# Designing a minibinder against ribosomal protein bL25

The surface this binder covered on large ribosomal subunit protein bL25 had three parts: a helix rich in lysine and arginine, a sheet with both polar and nonpolar side chains, and a loop carrying histidine, proline and phenylalanine.

Target sequence: MAFKFNAEVRTAQGKGASRRLRHNGQIPAIVYGGSEEPVSIILNHDELNNAQAHESFYSEVITLVVEGKEVAVKVQAMQRHPFKPKLVHIDFKRA

The starting binder, a helical protein of 89 residues: MSEKEKLLKKLKELKEKFEKEFREKIKEYKKASKEKRKLYKEELLKIFKEFLKKFKKYEKQLIKDEISPSFEDAVNILIDVAEEFIKEL

Here is the predicted structure of the unmutated complex.
Amino acid sequence: MAFKFNAEVRTAQGKGASRRLRHNGQIPAIVYGGSEEPVSIILNHDELNNAQAHESFYSEVITLVVEGKEVAVKVQAMQRHPFKPKLVHIDFKRA
Amino acid sequence: MSEKEKLLKKLKELKEKFEKEFREKIKEYKKASKEKRKLYKEELLKIFKEFLKKFKKYEKQLIKDEISPSFEDAVNILIDVAEEFIKEL
Repeated sequence: MAFKFNAEVRTAQGKGASRRLRHNGQIPAIVYGGSEEPVSIILNHDELNNAQAHESFYSEVITLVVEGKEVAVKVQAMQRHPFKPKLVHIDFKRA
Repeated sequence: MSEKEKLLKKLKELKEKFEKEFREKIKEYKKASKEKRKLYKEELLKIFKEFLKKFKKYEKQLIKDEISPSFEDAVNILIDVAEEFIKEL
């Protein structure tokens, strides 16, 4: 299965900003690795939550579309809500 | 292993321990009688405050750029989620 997600560059940081993302059905993530600086991004929660139910999500290369450009990544870490079936943060490492 | 690497490892272990203890206590809270729920709320607060105290203690021994942006973001989200949950109790 080919995983591809639209992402927005995240400009707001901190506790209040991340809470607003969660209320809007979004989750923060970070892209790091390679020679480029880390980039904070925003993703749609339900799209990622549905995709992560597939085991191949954690093993395959994922395409992120960040400002119209495709970035190849792999899931490095997943942070889940302590008691709700929700994702709260994702680490991606550039492939 | 450098002292910096040992501190960063301790911060990671502390975060993972907090996530596990907090999650397990929440499961106990959800199964508890109404009488015991106040006790479990106090225990959740204690777990959270001890995490914050220990995390800040180790964090102060590192300069700002020594903690990765990825790890810092993940910790801030975890703190926010934990605070929000405790306030809803």

A script made each design by changing the best one so far, called the reference. All structures and binding outcomes here came from computer prediction, and none was measured.

## Design 1: D73G

The starting binder had no reliable placement on the target, so Asp73, in its third helix, had no known partners. Replacing it with glycine left predicted affinity about level. The placement stayed uncertain, suggesting that removing this acid was not enough to establish an interface.

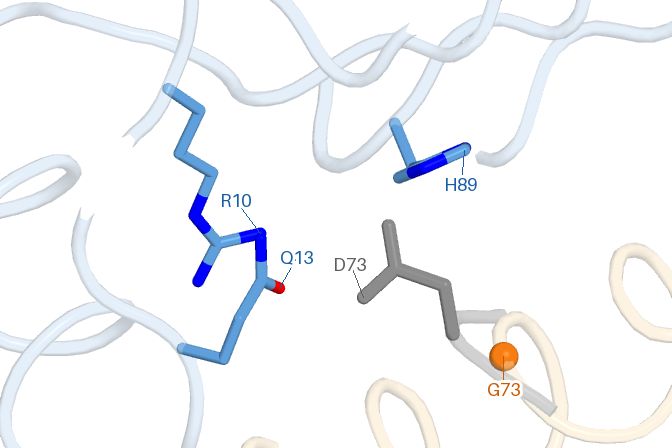
D73G is shown with target Arg10, Gln13 and His89, with the old side chain in gray, the new residue in orange and the target's residues in blue. Dashes in these pictures mark polar contacts in a single prediction; the text counts only contacts that most of the models share.

## Design 2: I26V, D80T and E83K

This design shortened Ile26 in the binder's first helix and replaced two acids in its third, none with assignable contacts. Predicted affinity fell. No settled complex emerged to explain why, though a more positive helix may have been a poor match for the target's basic one.

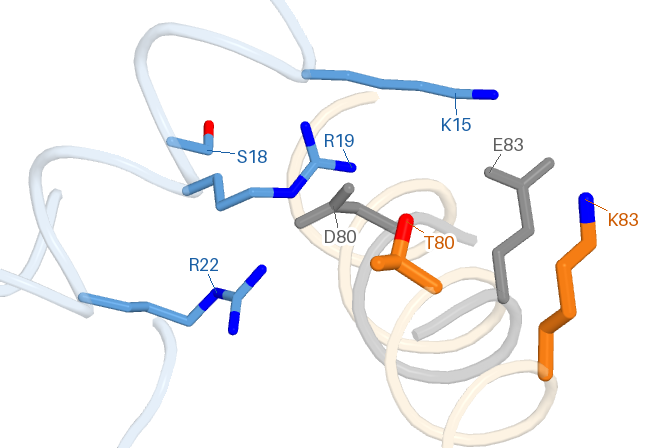
D80T and E83K appear with target Lys15, Ser18, Arg19 and Arg22.

## Design 3: E19T, D80Y and E84H

Three binder acids, again without known partners, gave way to threonine, tyrosine and histidine. Predicted affinity dropped, and the binder's position remained unresolved. Like the previous design, this one lost Asp80 and some negative charge, but no single change could be blamed.

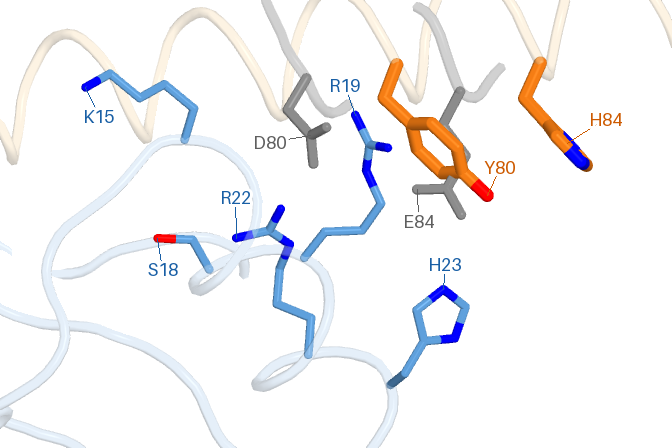
D80Y and E84H are drawn with target residues including Arg19, Arg22 and His23.

## Design 4: E66P and A74R

In the still unplaced binder, proline replaced Glu66 at the start of the third helix, and arginine replaced Ala74 two turns along. Predicted affinity rose, and this became the reference.

The binder now had a defined position. Its Arg74 formed a salt bridge with target Asp91, made a backbone hydrogen bond to target Gln79, and lay against that glutamine and target His89. Binder Pro66 had no consistent contact, although proline often suits a helix's first turn. The arginine looked like an anchor, but the two changes were not separated.

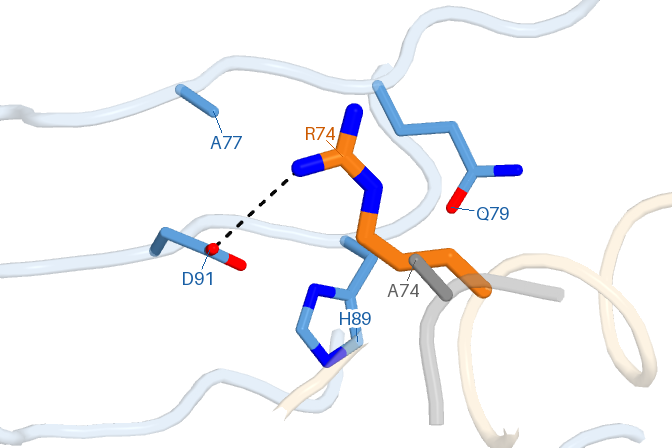
A74R is shown among target Ala77, Gln79, His89 and Asp91.

## Design 5: P69M

Binder Pro69, which rested against target Tyr32, became methionine. Predicted affinity hardly moved, and the reference stayed. Met69 found no lasting partner, while binder Pro66 met target Pro38, perhaps offsetting the loss.

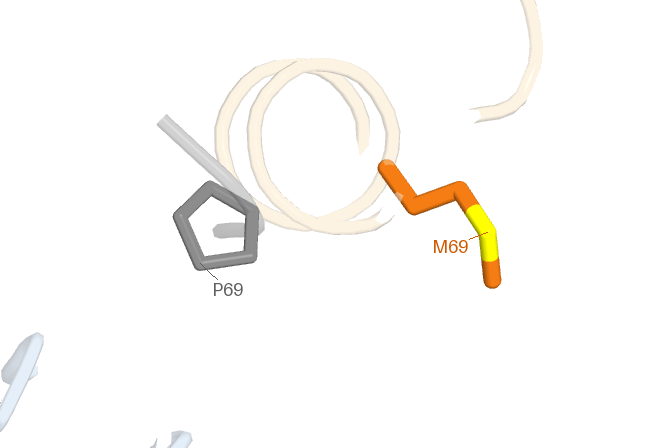
P69M is shown with the old binder overlaid on the new pose and no target residue near enough to draw.

## Design 6: I26V, V81I and E84I

Binder Ile26 touched target Phe83, binder Val81 sat against target Arg22, His81 and Pro82, and binder Glu84 paired with target Arg22. With all three changed, predicted affinity rose sharply, giving a new reference.

Val26 kept its contact, and the larger Ile81 added target Phe83 to its neighbors. Ile84 traded the salt bridge for packing against target Arg19. Binder Arg23 and Asn76 also reached target Pro82 and Lys15, respectively. Fuller nonpolar packing around the target loop was a plausible cause, though the gain belonged to the set.

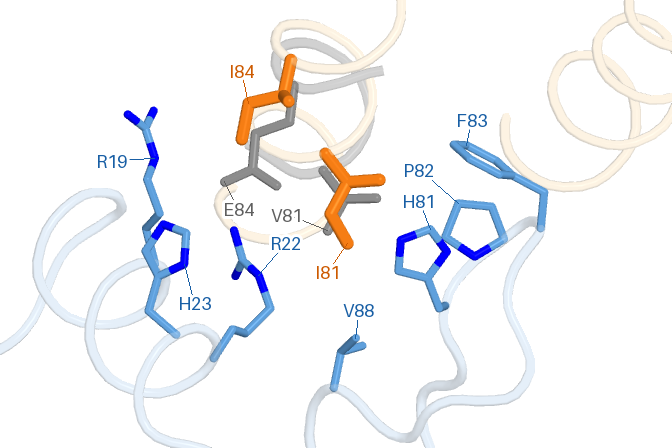
V81I and E84I appear with target residues including Arg19, Arg22, Pro82 and Phe83.

## Design 7: K30E, P69E, S70A and D73F

Binder Lys30 grazed target Phe83, and binder Pro69 lay against target Ile30, Tyr32 and Pro38. The binder's Ser70 hydrogen-bonded to target Asp91, and its Asp73 paired with target Arg10. Replacing all four lowered predicted affinity.

Neither new glutamate held a contact. Ala70 touched target Ile30, and Phe73 spread over target Arg10, Gln13, Pro28 and His89. The new packing evidently did not compensate, but the contacts did not single out a cause.

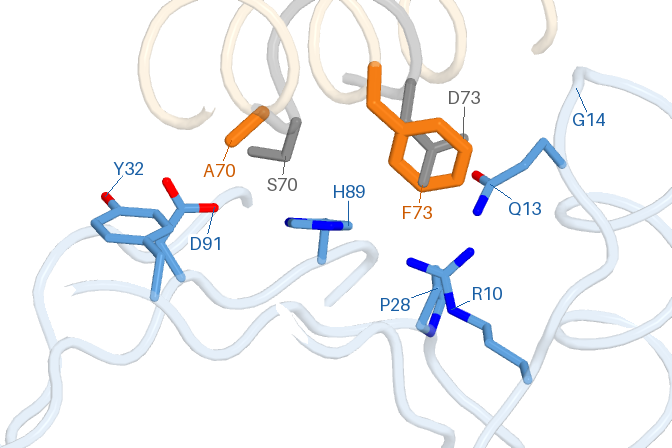
D73F and S70A are drawn with target residues including Arg10, Tyr32, His89 and Asp91.

## Design 8: I81K

Lysine replaced binder Ile81, which nestled among target Arg22, His81, Pro82 and Phe83. Predicted affinity fell steeply, and the binder could no longer be placed reliably. Burying a positive charge in a largely nonpolar site, beside an arginine, was probably too costly.

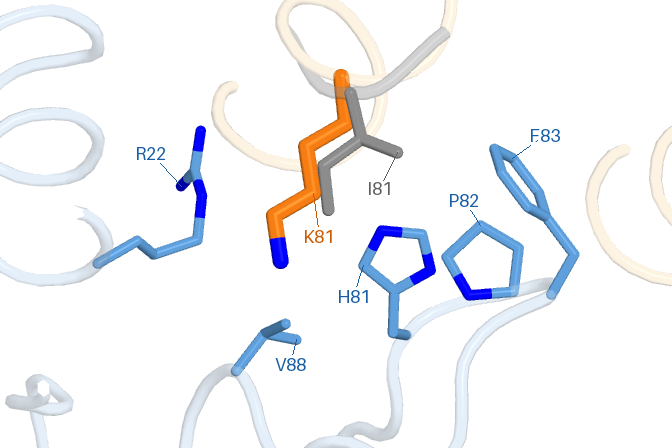
I81K is overlaid on the earlier pose, with target Arg22, His81, Pro82, Phe83 and Val88.

## Design 9: R23D

Arg23, in the binder's first helix, leaned on target Pro82. Changing it to aspartate brought a large fall in predicted affinity and left the complex undefined. Arginine's long side chain can lie along a proline ring, whereas aspartate likely lacked the reach and brought its charge close to the nonpolar loop.

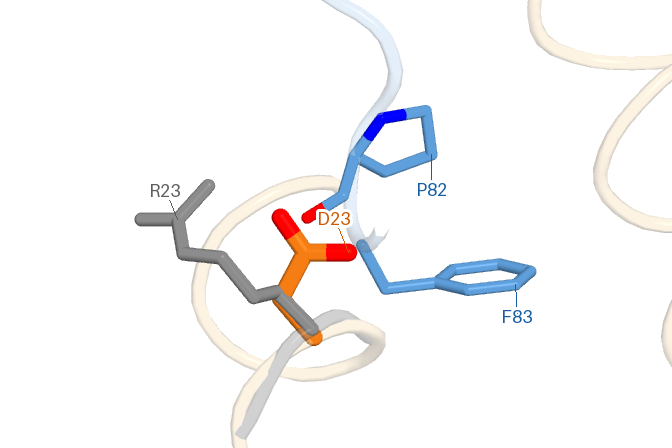
R23D is overlaid on the earlier pose beside target Pro82 and Phe83.

## Design 10: K6E, Q61E, I63E and R74K

Three binder residues without regular target contacts became glutamate, and Arg74, the partner of target Gln79, His89 and Asp91, became lysine. Predicted affinity was essentially unchanged, so the reference stood. The glutamates stayed out of the interface, and Lys74 reproduced arginine's interactions. Either long, positive side chain appeared to serve.

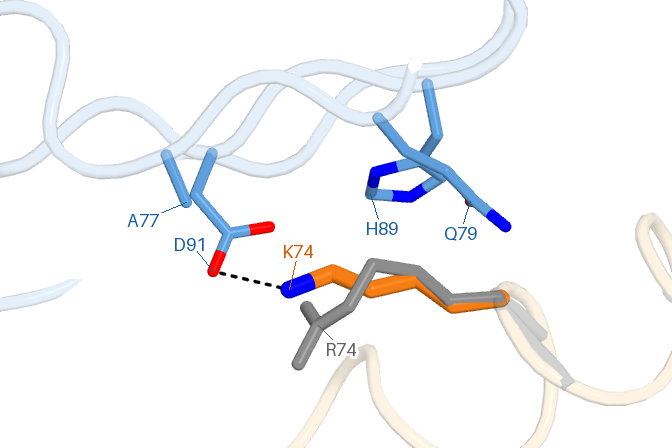
R74K is shown with target Ala77, Gln79, His89 and Asp91.

## Design 11: V26A, R74A and F85I

Three binder side chains shrank: Val26 and Phe85, both against target Phe83, and Arg74, which bridged to target Asp91. Predicted affinity plunged, and no dependable binding position remained. Alanine cannot form that salt bridge, and the other changes probably loosened the hold on the loop. Their shares of the loss were unknown.

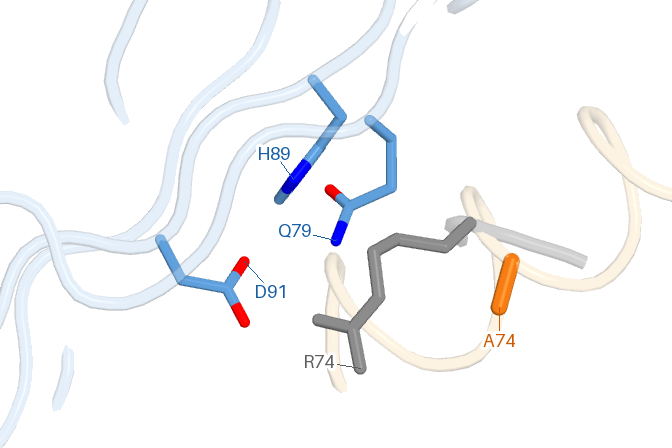
R74A appears with target Gln79, His89 and Asp91.

## Design 12: I79F and E83D

Binder Ile79 only brushed target Lys15, while binder Glu83 formed a salt bridge with it. Enlarging the first and shortening the second sent predicted affinity far down.

Neither new residue kept in touch with the target, and binder Asn76 also lost the lysine. Aspartate has glutamate's charge but may have been too short here, or the phenylalanine may have disturbed its surroundings.

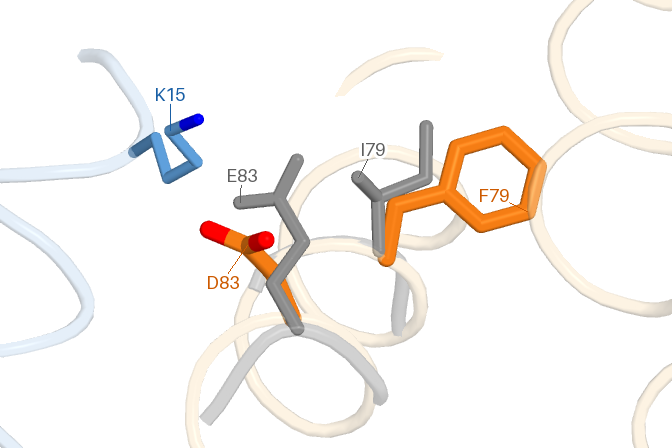
E83D and I79F are drawn beside target Lys15.

## Design 13: D73R

This change reversed the charge of binder Asp73, the salt bridge partner of target Arg10. Predicted affinity rose, and the design became the reference.

Arg73 hydrogen-bonded to target Ser40 and His89 and packed against the histidine. Its longer reach across the sheet apparently outweighed both the nearby positive charge of target Arg10 and a lost contact between binder Pro69 and target Ile30.

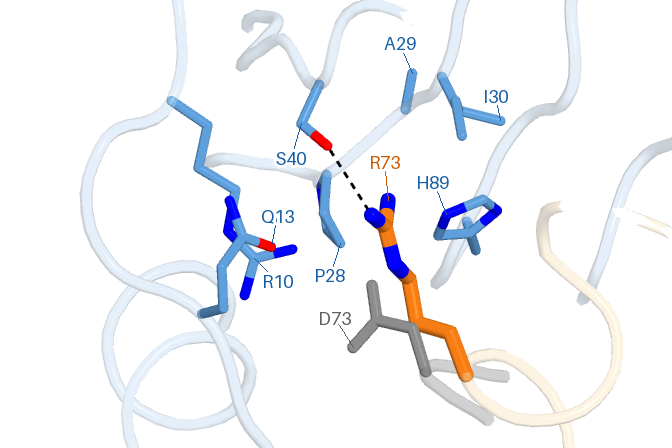
D73R is shown with target residues including Arg10, Ser40 and His89.

## Design 14: V26E, E28K, I67R and R73D

Binder Val26 touched target Phe83, and binder Arg73 bonded to target Ser40 and His89, while the binder's Glu28 and Ile67 had no stable partners. After these four changes, predicted affinity fell heavily and the placement became uncertain. Undoing the previous gain probably contributed, as might setting a glutamate against the target's phenylalanine.

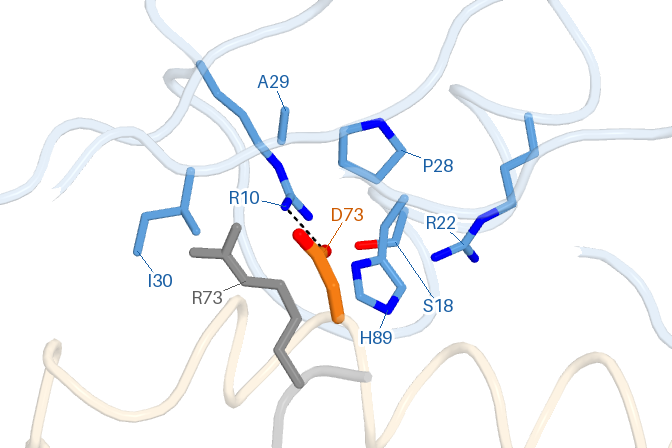
R73D appears with target residues including Arg10, Ile30 and His89.

## Design 15: K87E

Lys87, near the binder's end and with no persistent target contact, became glutamate. A large fall in predicted affinity followed, along with the loss of a defined complex. The contacts did not explain this result.

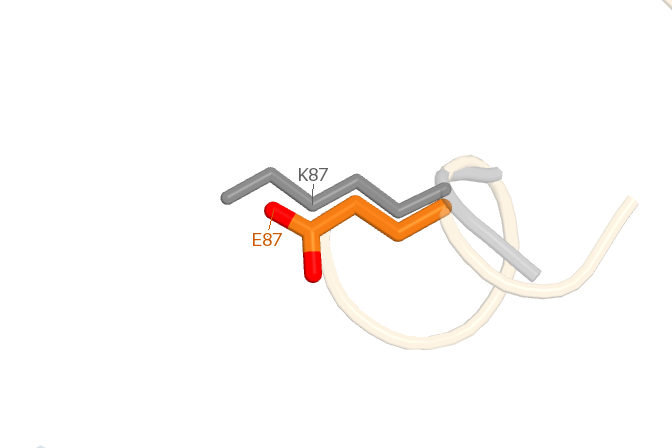
K87E is overlaid on the earlier pose, with no target residue close enough to show.

## Design 16: R23G, P69R and D80Y

Binder Arg23 lay over target Pro82 and Phe83, hydrogen-bonding to the proline's backbone, and binder Pro69 touched target Tyr32. Binder Asp80 met target Lys15 and formed salt bridges with target Arg19 and Arg22. With the three replaced, predicted affinity dropped sharply.

Gly23 only skimmed the loop, and Arg69 had no regular partner. Tyr80 kept the lysine contact and hydrogen-bonded to target Arg19, but the salt bridges were gone. Binder Asn76, Ile81 and Ile84 also lost contacts with the target helix. Weakening the hold on helix and loop together likely outweighed new packing near target Tyr32.

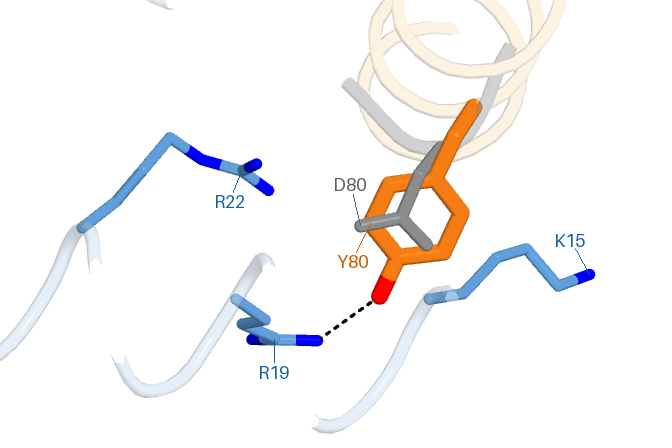
D80Y is drawn with target Lys15, Arg19 and Arg22.

## Design 17: E21Q, K27E, P69K and I84E

Binder Glu21 and Lys27 had no consistent partners, while binder Pro69 touched target Tyr32 and binder Ile84 touched target Arg19. Changing the four raised predicted affinity, and all were carried forward.

The restored Glu84 still lay against target Arg19, and added a salt bridge to target Arg22 and a hydrogen bond to target His23. The other new residues held no contacts, but binder Pro66 and Ile67 settled onto target Tyr32, with the proline also reaching target Pro38. Glutamate's fit suggested that design 6 had gained mainly through its other changes, although position 84 was never varied alone.

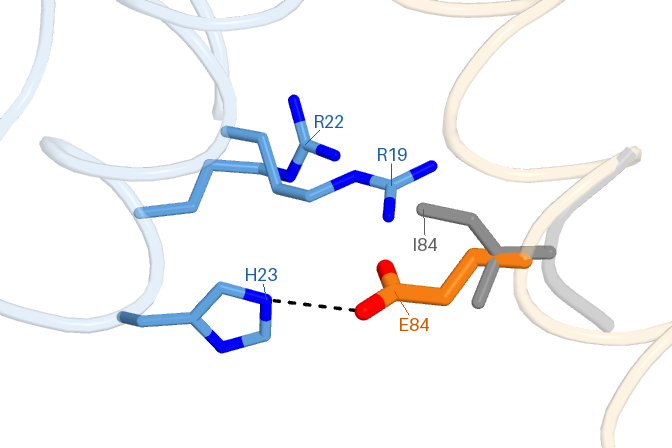
I84E is shown with target Arg19, Arg22 and His23.

## Design 18: S70A

Alanine removed the hydroxyl of binder Ser70, a residue that hydrogen-bonded to target Asp91. Predicted affinity held about steady, and the reference was kept. Ala70 made only glancing contact with target Ile30, Tyr32 and Asp91, while binder Arg73 gained packing against that isoleucine. The hydrogen bond seemed dispensable.

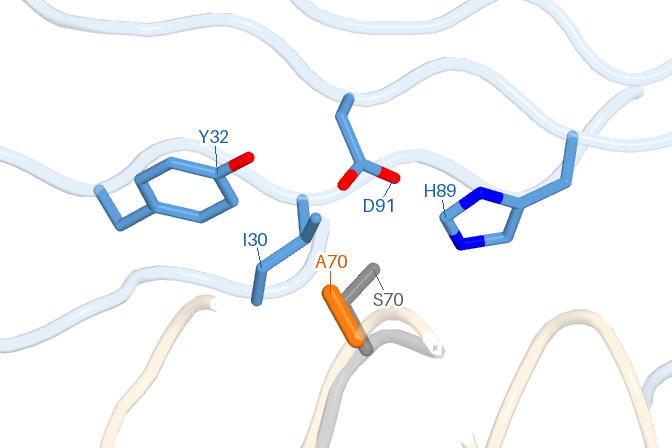
S70A appears with target Ile30, Tyr32, His89 and Asp91.

## The resulting binder

Design 17 was the best overall, with a confidently modelled interface and predicted affinity far above the start. It carried E21Q, I26V, K27E, E66P, P69K, D73R, A74R and V81I.

Its sequence: MSEKEKLLKKLKELKEKFEKQFREKVEEYKKASKEKRKLYKEELLKIFKEFLKKFKKYEKQLIKDPISKSFERRVNILIDIAEEFIKEL

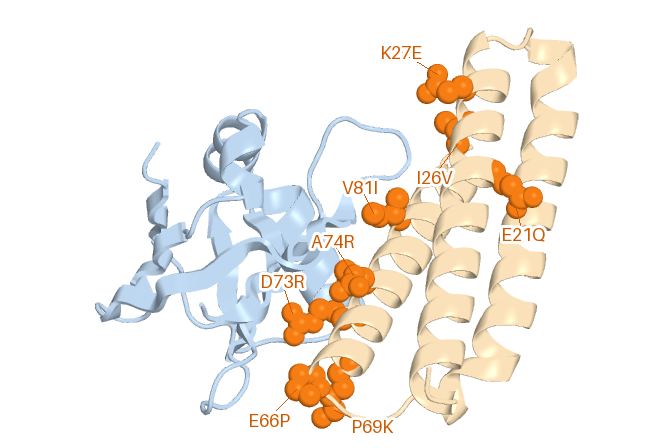
The whole final complex is shown with the target in pale blue, the binder in pale orange and side chains that differ from the start as orange spheres.

## What bL25 wants from a binder

Against the target's sheet, the predictions favored long, positive binder side chains: arginine at 73 to reach target Ser40 and His89, and arginine or lysine at 74 to pair with target Asp91. Binder positions 69 and 70 were more forgiving.

Around target Pro82 and Phe83, they favored nonpolar packing from binder Ile81, Val26 and Phe85 and the long side chain of binder Arg23. The binder's Phe22, Ile77 and Leu78 also lined the interface but were never varied. Lysine at 81 and aspartate at 23 were each enough to lower predicted affinity greatly.

Facing target Lys15, Arg19 and Arg22, the favored binder had Asp80, Glu83 and Glu84, though the evidence for these acids came from combined changes. The predictions argued against replacing binder Asp80, shortening Glu83 or trimming the side chains around the loop. They also favored keeping binder Lys87, despite its lack of a steady partner.